Student: Which surface of the target does this nanobody cover? The target is a Cyanovirin-N domain-containing protein from Aspergillaceae.

Target sequence: MNATNGLYIEQHPCDTYLVGFCQRREGGWNKSKLRLDSCLGDNGGRFEWGGTEFTEQASNIKFNPEEGAGRNPILRADLRDSAGNYLRNRDVNLAERINNYDGDLQFHW

Starting nanobody: EVQLVESGGGLVKPGGSLRLSCAASGFTLPIDLMAWFRQAPGKEREFVSAIYRETIILYADSVKGRFTISRDNAKNSLYLQMNSLRAEDTAVYYCAADVVDDSEDYRVDDVDYWGQGTLVTVSS

This is the structural model for those sequences.
């Protein structure tokens, strides 16, 4: 995620927010929150970009802001499949479709 | 009454070091953000560094690697260790603080509480 520091998540019963400090194009910083449920869903036990409301289908939600050699922001959860069973430790790299746009965390295709 | 009082400014030669301090008093809520800004003569005030809730540290690109921000929550004190000082670091340095509401986005530059500033002059 370009020019973004201090990523973390805030969890609520039906909402998961990504929070980060995003540098603006002209300088300065914003604390920006993005409701992940507005752009992530659960498709048969997999995270789905462009879906919605994954949090209600998830348990054991975890976040690593800097995972692996690429230092990627990895969201993990157990996600319910079409049969109602939880598939464990599903993941998604939030940097795939979320970036800093002039100080704001935004979903993009 | 809320007060932020800076100290530690002065005259230093290029390549030298200074340590700035800021003492906060009068806050009735925990201070979530503490920050340093600076204003050089004839220029707009600019962000230097911030620390959010002891764990998230931000630097302007121009000071990264040379300045180190730190905070003592027990004393409500903020510090800026400035190393490898350059003439362009000459400015009045301001301490700033805010009680951040987690429910909304906010601009780090739009801080509610400001000190009076301490002058740092970097000159031969």
């Amino acid at each position: 995620m370009n020019a973004t520091n201090g990523l973390y998540i805030e969890q609520h019963p039906c909402d998961t927010y990504l929070v980060g400090f995003c540098q603006r194009r002209e300088g300065g910083w914003n604390k920006s929150k993005l409701r992940l449920d507005s752009c992530l869903g659960d498709n048969g036990g997999r995270f789905e970009w462009g879906g919605t409301e994954f949090t209600e289908q998830a348990s054991n939600i975890k976040f690593n802001p800097e995972e692996g050699a690429g230092r990627n922001p990895i969201l993990r959860a157990d996600l319910r499949d079409s049969a109602g069973n939880y598939l464990r430790n599903r993941d998604v790299n939030l940097a795939e479709r979320i970036n800093n746009y002039d100080g704001d965390l935004q979903f993009h295709w | 009454e809320v007060q932020l009082v800076e100290s530690g400014g002065g005259l230093v030669k290029p390549g030298g070091s200074l340590r700035l301090s800021c003492a906060a008093s009068g806050f009735t809520l925990p201070i979530d953000l503490m920050a340093w800004f600076r204003q050089a003569p004839g220029k707009e005030r600019e962000f230097v560094s911030a620390i959010y809730r002891e764990t998230i540290i931000l630097y302007a690109d121009s000071v990264k690697g040379r300045f180190t921000i730190s905070r003592d929550n027990a004393k409500n004190s903020l510090y800026l260790q400035m190393n490898s000082l350059r003439a362009e670091d000459t400015a009045v340095y301001y301490c700033a603080a805010d009680v951040v509401d987690d429910s909304e986005d906010y601009r780090v530059d739009d801080v509610d509480y400001w000190g009076q500033g301490t002058l740092v002059t970097v000159s031969s």

Tutor: It covers a face of beta strands and a neighboring loop. All structures and binding outcomes here are computer predictions, not measurements. Numbering runs sequentially along each chain, without an antibody scheme.

Initially, the binder's framework Phe47, CDR2 Tyr52, Ile56 and Leu58, and CDR3 Val108 cover an aromatic patch around target Phe21 and Trp29. Binder Tyr106 and Val108 pair backbone to backbone with target Lys31 and Trp29, while binder Asp102 and Asp109 form salt bridges with target Lys31 and Arg24. Each candidate changes the baseline, the best binder so far.

Student: What comes of isoleucine 57 to arginine, valine 100 to isoleucine, serine 103 to aspartate and aspartate 105 to proline?

Tutor: This candidate is computed to be favorable and becomes the baseline. Where serine only grazes target Lys33, Asp103 hydrogen-bonds to target Tyr8 and forms a salt bridge with Lys31, despite lying against acidic Glu10. Arg57 adds a backbone hydrogen bond to target Asn5. Pro105 rests on target Lys33, giving up a hydrogen bond there but removing a negative charge near target Asp104. Any of these could contribute.

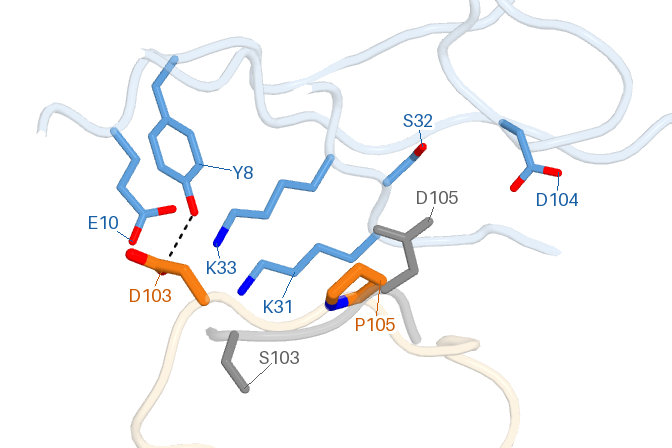
Aspartate 105 to proline and serine 103 to aspartate near target Tyr8, Glu10, Lys31 and Lys33, with old side chains gray, new ones orange and target residues blue. In every panel, a dashed line is a polar contact in that particular model; the text counts only contacts that most of the models share.

Student: And valine 99 to threonine, valine 111 to alanine and aspartate 112 to valine?

Tutor: These changes are computed to be favorable and carry forward. None of these CDR3 positions touches the target consistently, before or after, so contacts don't explain the gain.

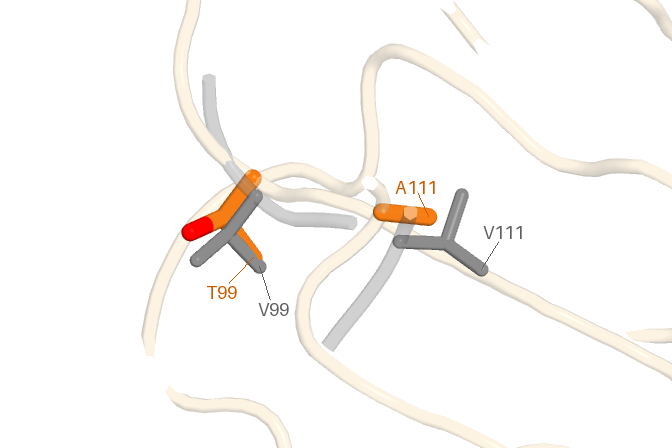
Valine 99 to threonine and valine 111 to alanine, with no target residue close enough to draw.

Student: What about aspartate 103 to serine with alanine 111 to proline?

Tutor: The pair is computed to be strongly unfavorable. Ser103 loses aspartate's links to target Tyr8 and Lys31, plausibly because it is shorter and uncharged. Pro111 makes no lasting contact, though it could distort the loop.

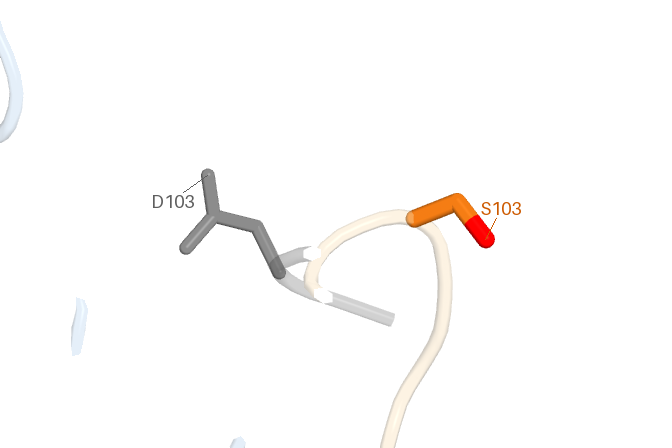
Aspartate 103 to serine, with the old binder laid onto the new pose and no target residue near enough to draw.

Student: How do leucine 33 to phenylalanine, threonine 55 to aspartate and glutamate 104 to serine fare?

Tutor: They are computed to be unfavorable. Ser104 still touches target Lys33 but lacks glutamate's salt bridge to it, which may be the cost. Binder positions 33 and 55 have no persistent target contact either way.

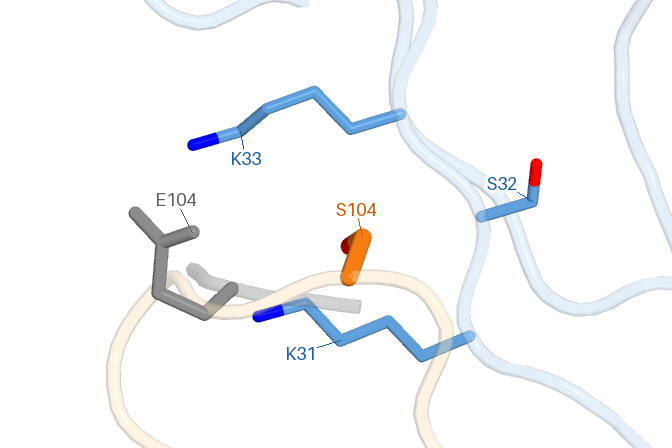
Glutamate 104 to serine beside target Lys31, Ser32 and Lys33.

Student: Suppose the changes are leucine 29 to arginine, aspartate 32 to serine, aspartate 103 to serine and alanine 111 to valine?

Tutor: That set is computed to be strongly unfavorable, and the binder cannot be placed reliably. Of the replaced residues, only Asp103 steadily engages the target, making its loss the leading suspect.

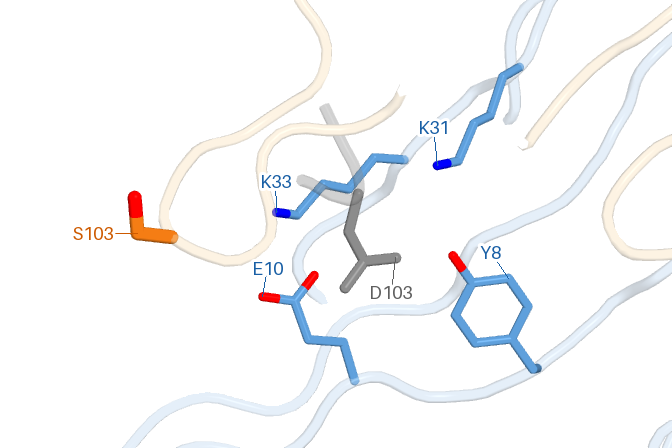
Aspartate 103 to serine, laid onto the earlier pose near target Tyr8, Glu10 and Lys31.

Student: What happens with aspartate 101 to tyrosine and tyrosine 106 to histidine?

Tutor: Together they are computed to be strongly unfavorable. Tyr106 lies against target Lys31 and pairs with its backbone, whereas histidine only brushes Asn30 and Lys31. The smaller ring may support that pairing poorly, although position 101 also loses a faint contact with target Lys31.

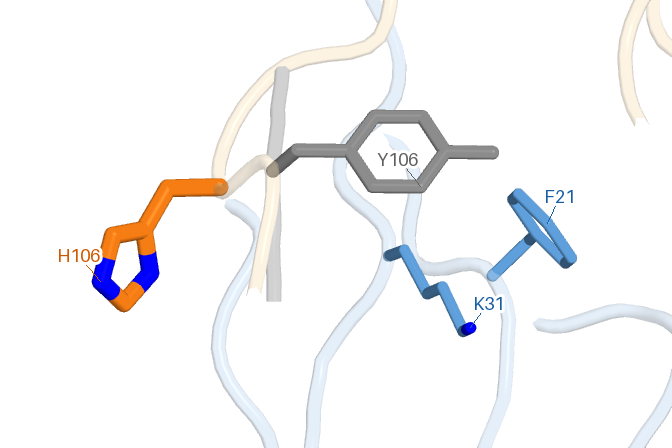
Tyrosine 106 to histidine beside target Phe21 and Lys31.

Student: And arginine 57 to serine, aspartate 103 to alanine, glutamate 104 to glutamine and valine 108 to asparagine?

Tutor: The computed effect is strongly unfavorable, with no dependable structure to inspect. The changes remove the acids paired with target Lys31 and Lys33 and put a polar amide where valine meets target Phe21 and Trp29. Both charge pairing and hydrophobic packing probably suffer.

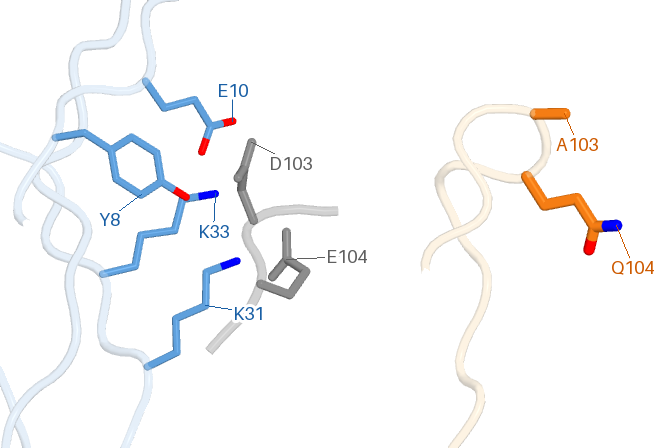
Aspartate 103 to alanine and glutamate 104 to glutamine, laid onto the earlier pose near target Tyr8, Lys31 and Lys33.

Student: What of arginine 107 to histidine with aspartate 109 to lysine?

Tutor: This one is computed to be unfavorable. His107 relieves a like-charge encounter with target Arg24 and hydrogen-bonds to target Asn30. But Lys109 gives up aspartate's salt bridge to that arginine, and the charge reversal seems to outweigh the gains.

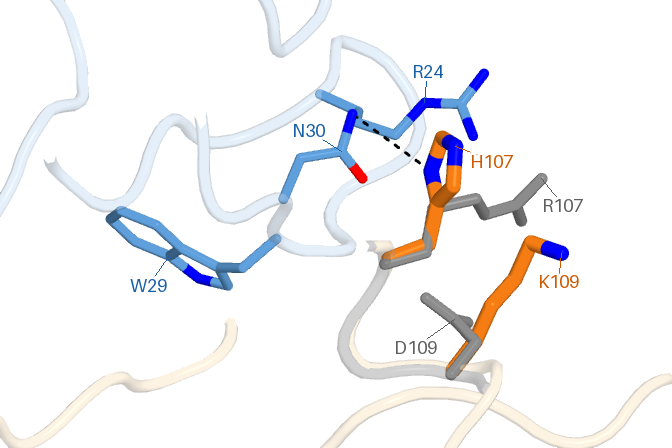
Arginine 107 to histidine and aspartate 109 to lysine near target Arg24, Trp29 and Asn30.

Student: How about arginine 57 to glutamine, aspartate 103 to leucine, proline 105 to glutamine and tyrosine 106 to aspartate?

Tutor: The combination is computed to be strongly unfavorable. Backbone hydrogen bonds survive at binder positions 57 and 106, as they need no particular side chain. However, Leu103 disengages, Gln105 only skims the target, and Asp106 loses the ring's packing against target Lys31. Backbone bonds alone appear insufficient.

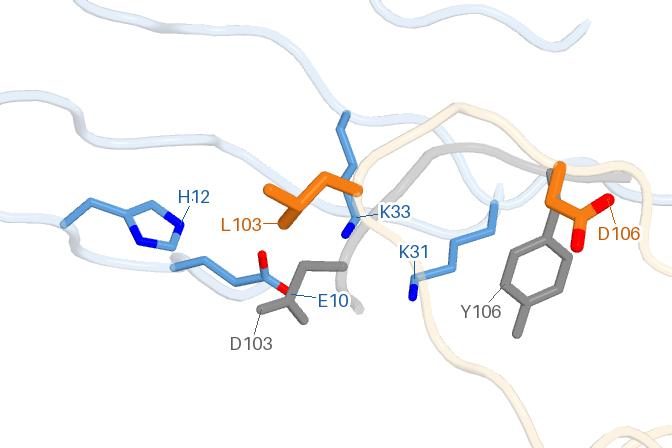
Aspartate 103 to leucine and tyrosine 106 to aspartate near target Glu10, Lys31 and Lys33, with the old binder laid onto the new pose.

Student: And leucine 58 to phenylalanine, aspartate 103 to serine, proline 105 to leucine and aspartate 109 to proline?

Tutor: These are computed to be strongly unfavorable, leaving the binding geometry uncertain. Phenylalanine might crowd leucine's place against target Asn5, Phe21 and Trp29, but removing the acidic partners of target Lys31 and Arg24 could equally be responsible.

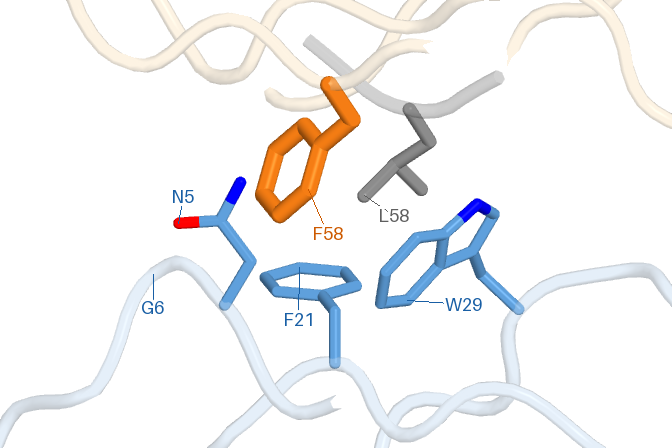
Leucine 58 to phenylalanine near target Asn5, Phe21 and Trp29.

Student: What does tyrosine 52 to tryptophan do alongside aspartate 103 to tryptophan?

Tutor: The result is computed to be unfavorable. Trp52 lies against target Phe21 and Lys31 without tyrosine's hydrogen bond to the lysine. Trp103 keeps none of aspartate's contacts. Added bulk apparently cannot replace those polar links.

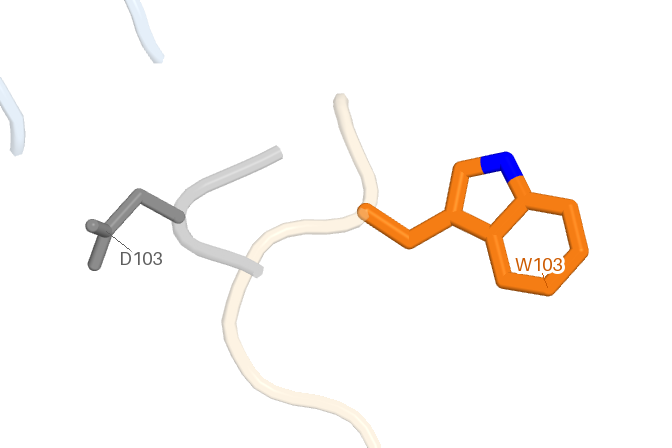
Aspartate 103 to tryptophan, with the old binder laid onto the new pose and no target residue within drawing range.

Student: What about aspartate 32 to threonine with isoleucine 56 to valine?

Tutor: This pair is computed to be strongly favorable and enters the baseline. Val56 keeps isoleucine's contacts with target Gly6 and Phe21 and adds Asn5, so the smaller side chain may fit that loop better. Binder position 32 sheds a charge but has no stable target contact. Such modest differences don't fully explain so large a gain.

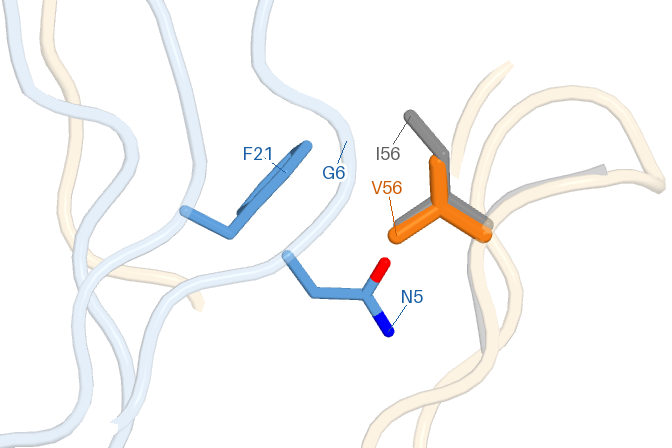
Isoleucine 56 to valine beside target Asn5, Gly6 and Phe21.

Student: From there, how do leucine 58 to glutamate and glutamate 104 to tyrosine fare?

Tutor: They are computed to be strongly unfavorable, and no trustworthy pose emerges. Burying a carboxylate in leucine's place against target Phe21 and Trp29 would probably be costly, and tyrosine cannot keep the salt bridge to target Lys33.

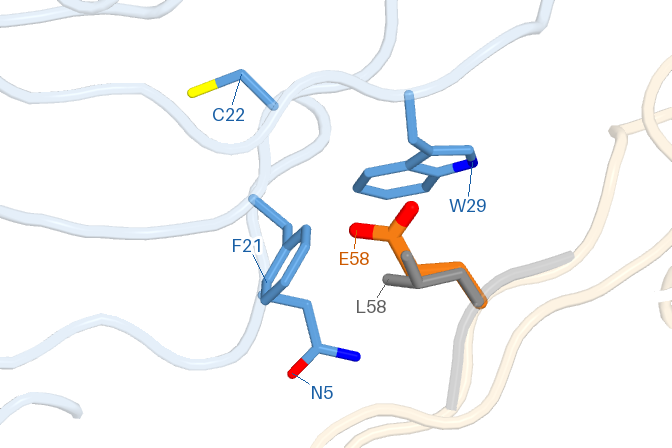
Leucine 58 to glutamate, laid onto the earlier pose near target Asn5, Phe21 and Trp29.

Student: And tyrosine 59 to isoleucine with arginine 107 to tyrosine?

Tutor: That candidate is computed to be strongly unfavorable. Ile59 loses the backbone hydrogen bond to target Trp29, suggesting that the side chain helps position the backbone. Tyr107 settles against target Asn30 and removes a positive charge near Arg24, but any benefit falls short.

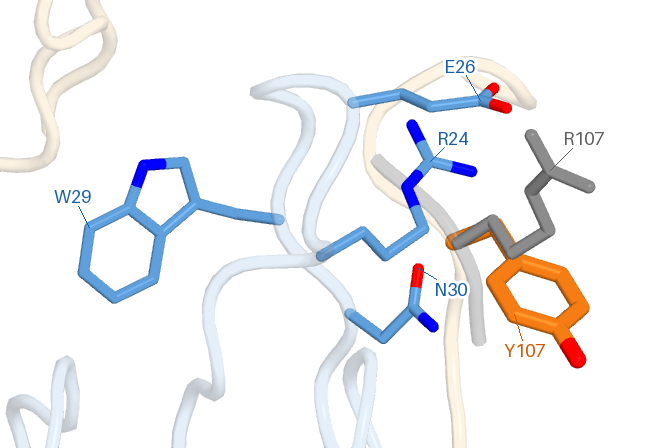
Arginine 107 to tyrosine near target Arg24, Trp29 and Asn30.

Student: What follows from aspartate 103 to tyrosine, glutamate 104 to glutamine, arginine 107 to asparagine and valine 108 to aspartate?

Tutor: A strongly unfavorable outcome is computed, with the pose too uncertain to show new contacts. Likely costs include a charge where valine meets the target's aromatic patch, and loss of the acids that engage target Tyr8 and Lys33.

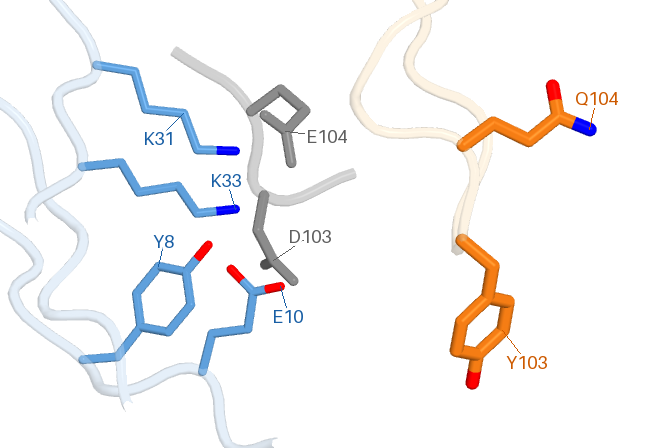
Aspartate 103 to tyrosine and glutamate 104 to glutamine, laid onto the earlier pose near target Tyr8, Glu10 and Lys33.

Student: How about valine 56 to isoleucine, aspartate 103 to serine and proline 105 to aspartate?

Tutor: Restoring these starting residues is computed to be strongly unfavorable. Ile56 loses touch with target Asn5, and Ser103 with target Tyr8 and Glu10. Asp105 regains its hydrogen bond to the backbone of target Lys33, but unchanged binder Glu104 loses its salt bridge there. These loop residues seem to position one another.

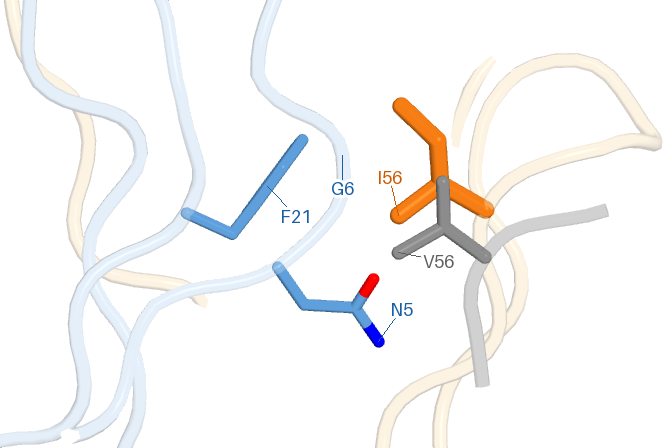
Valine 56 to isoleucine beside target Asn5, Gly6 and Phe21.

Student: What if glutamate 104, proline 105 and tyrosine 106 each change to glutamine?

Tutor: The trio is computed to be strongly unfavorable. The glutamines hydrogen-bond along the target strand, but the salt bridge to target Lys33 and the ring's packing against Phe21 and Lys31 disappear. Binder Asp103 also loses its hold on target Tyr8, again suggesting that the loop works as a unit.

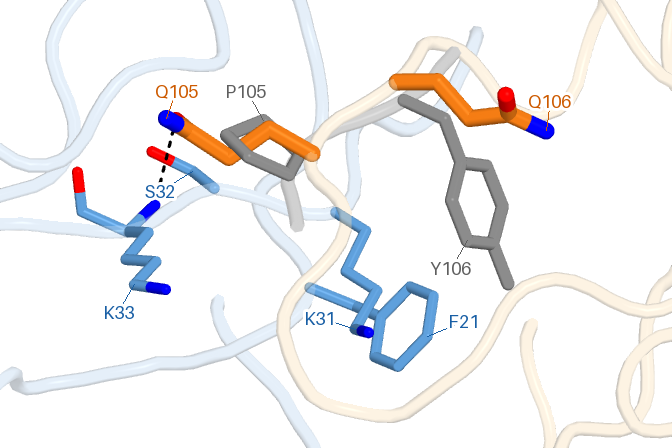
Proline 105 to glutamine and tyrosine 106 to glutamine near target Phe21, Lys31 and Lys33.

Student: And aspartate 103 to methionine with tyrosine 106 to arginine?

Tutor: Their joint effect is computed to be strongly unfavorable. Met103 touches target Glu10 and Lys33 but lacks the hydrogen bond to Tyr8. Arg106 keeps the backbone pairing without tyrosine's packing, and its charge may sit poorly beside target Lys31. Binder Glu104 also loses its salt bridge.

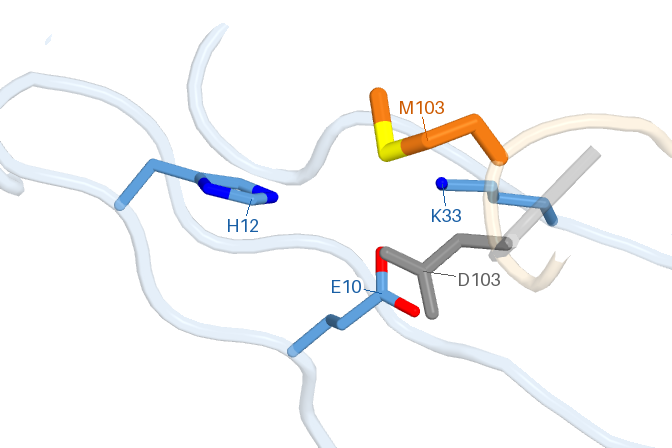
Aspartate 103 to methionine near target Glu10, His12 and Lys33, with the old binder laid onto the new pose.

Student: What about tyrosine 52 to arginine, proline 105 to serine, arginine 107 to threonine and aspartate 109 to glutamate?

Tutor: This set is computed to be strongly unfavorable. Without a reliable complex, reasons are tentative: Arg52 would bring positive charge toward target Lys31 while removing a ring from beside Phe21, and Ser105 could loosen the loop.

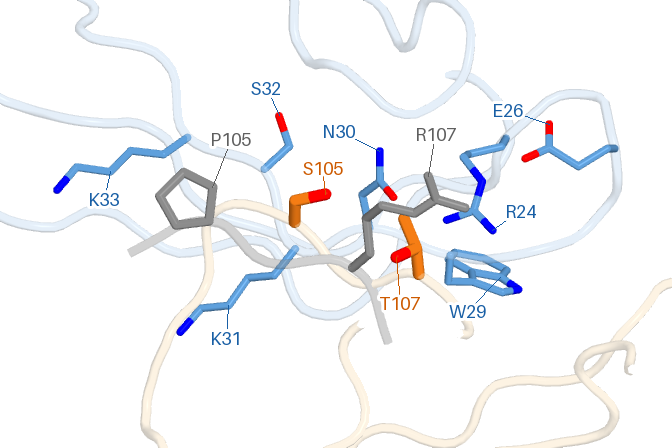
Arginine 107 to threonine and proline 105 to serine, laid onto the earlier pose near target Arg24, Asn30 and Lys33.

Student: Which design comes out best overall?

Tutor: The baseline that gains Thr32 and Val56, which also carries Arg57, Thr99, Ile100, Asp103, Pro105, Ala111 and Val112. Relative to the start it is computed to be strongly favorable, and its interface is predicted with confidence.

Its sequence: EVQLVESGGGLVKPGGSLRLSCAASGFTLPITLMAWFRQAPGKEREFVSAIYRETVRLYADSVKGRFTISRDNAKNSLYLQMNSLRAEDTAVYYCAADTIDDDEPYRVDDAVYWGQGTLVTVSS

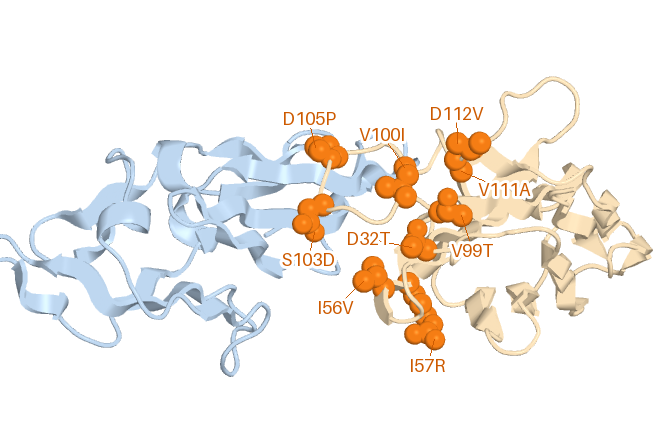
The whole final complex, with the target pale blue, the binder pale orange and side chains that differ from the start as orange spheres.

Student: So what does this target want from a binder?

Tutor: The predictions favor a hydrophobic cover over target Phe21 and Trp29, built from binder rings at Phe47, Tyr52 and Tyr106 and aliphatic side chains at Val56, Leu58 and Val108. Backbone hydrogen bonds accompany it, linking binder Arg57 to target Asn5, binder Tyr59 and Val108 to target Trp29, and binder Asp102 and Tyr106 to target Lys31.

Around that core they favor binder acids: Asp103 for target Tyr8, Glu104 for target Lys33 and Asp109 for target Arg24, with binder Pro105 perhaps steadying the loop. Every candidate that replaces Asp103 is computed to be unfavorable, though changes always come in groups, so each residue's share remains an inference.

The predictions argue against putting charged or polar side chains at binder positions 58 and 108, replacing the tyrosines at 52, 59 and 106, or neutralizing or reversing those acids, even when a new hydrogen bond appears in exchange.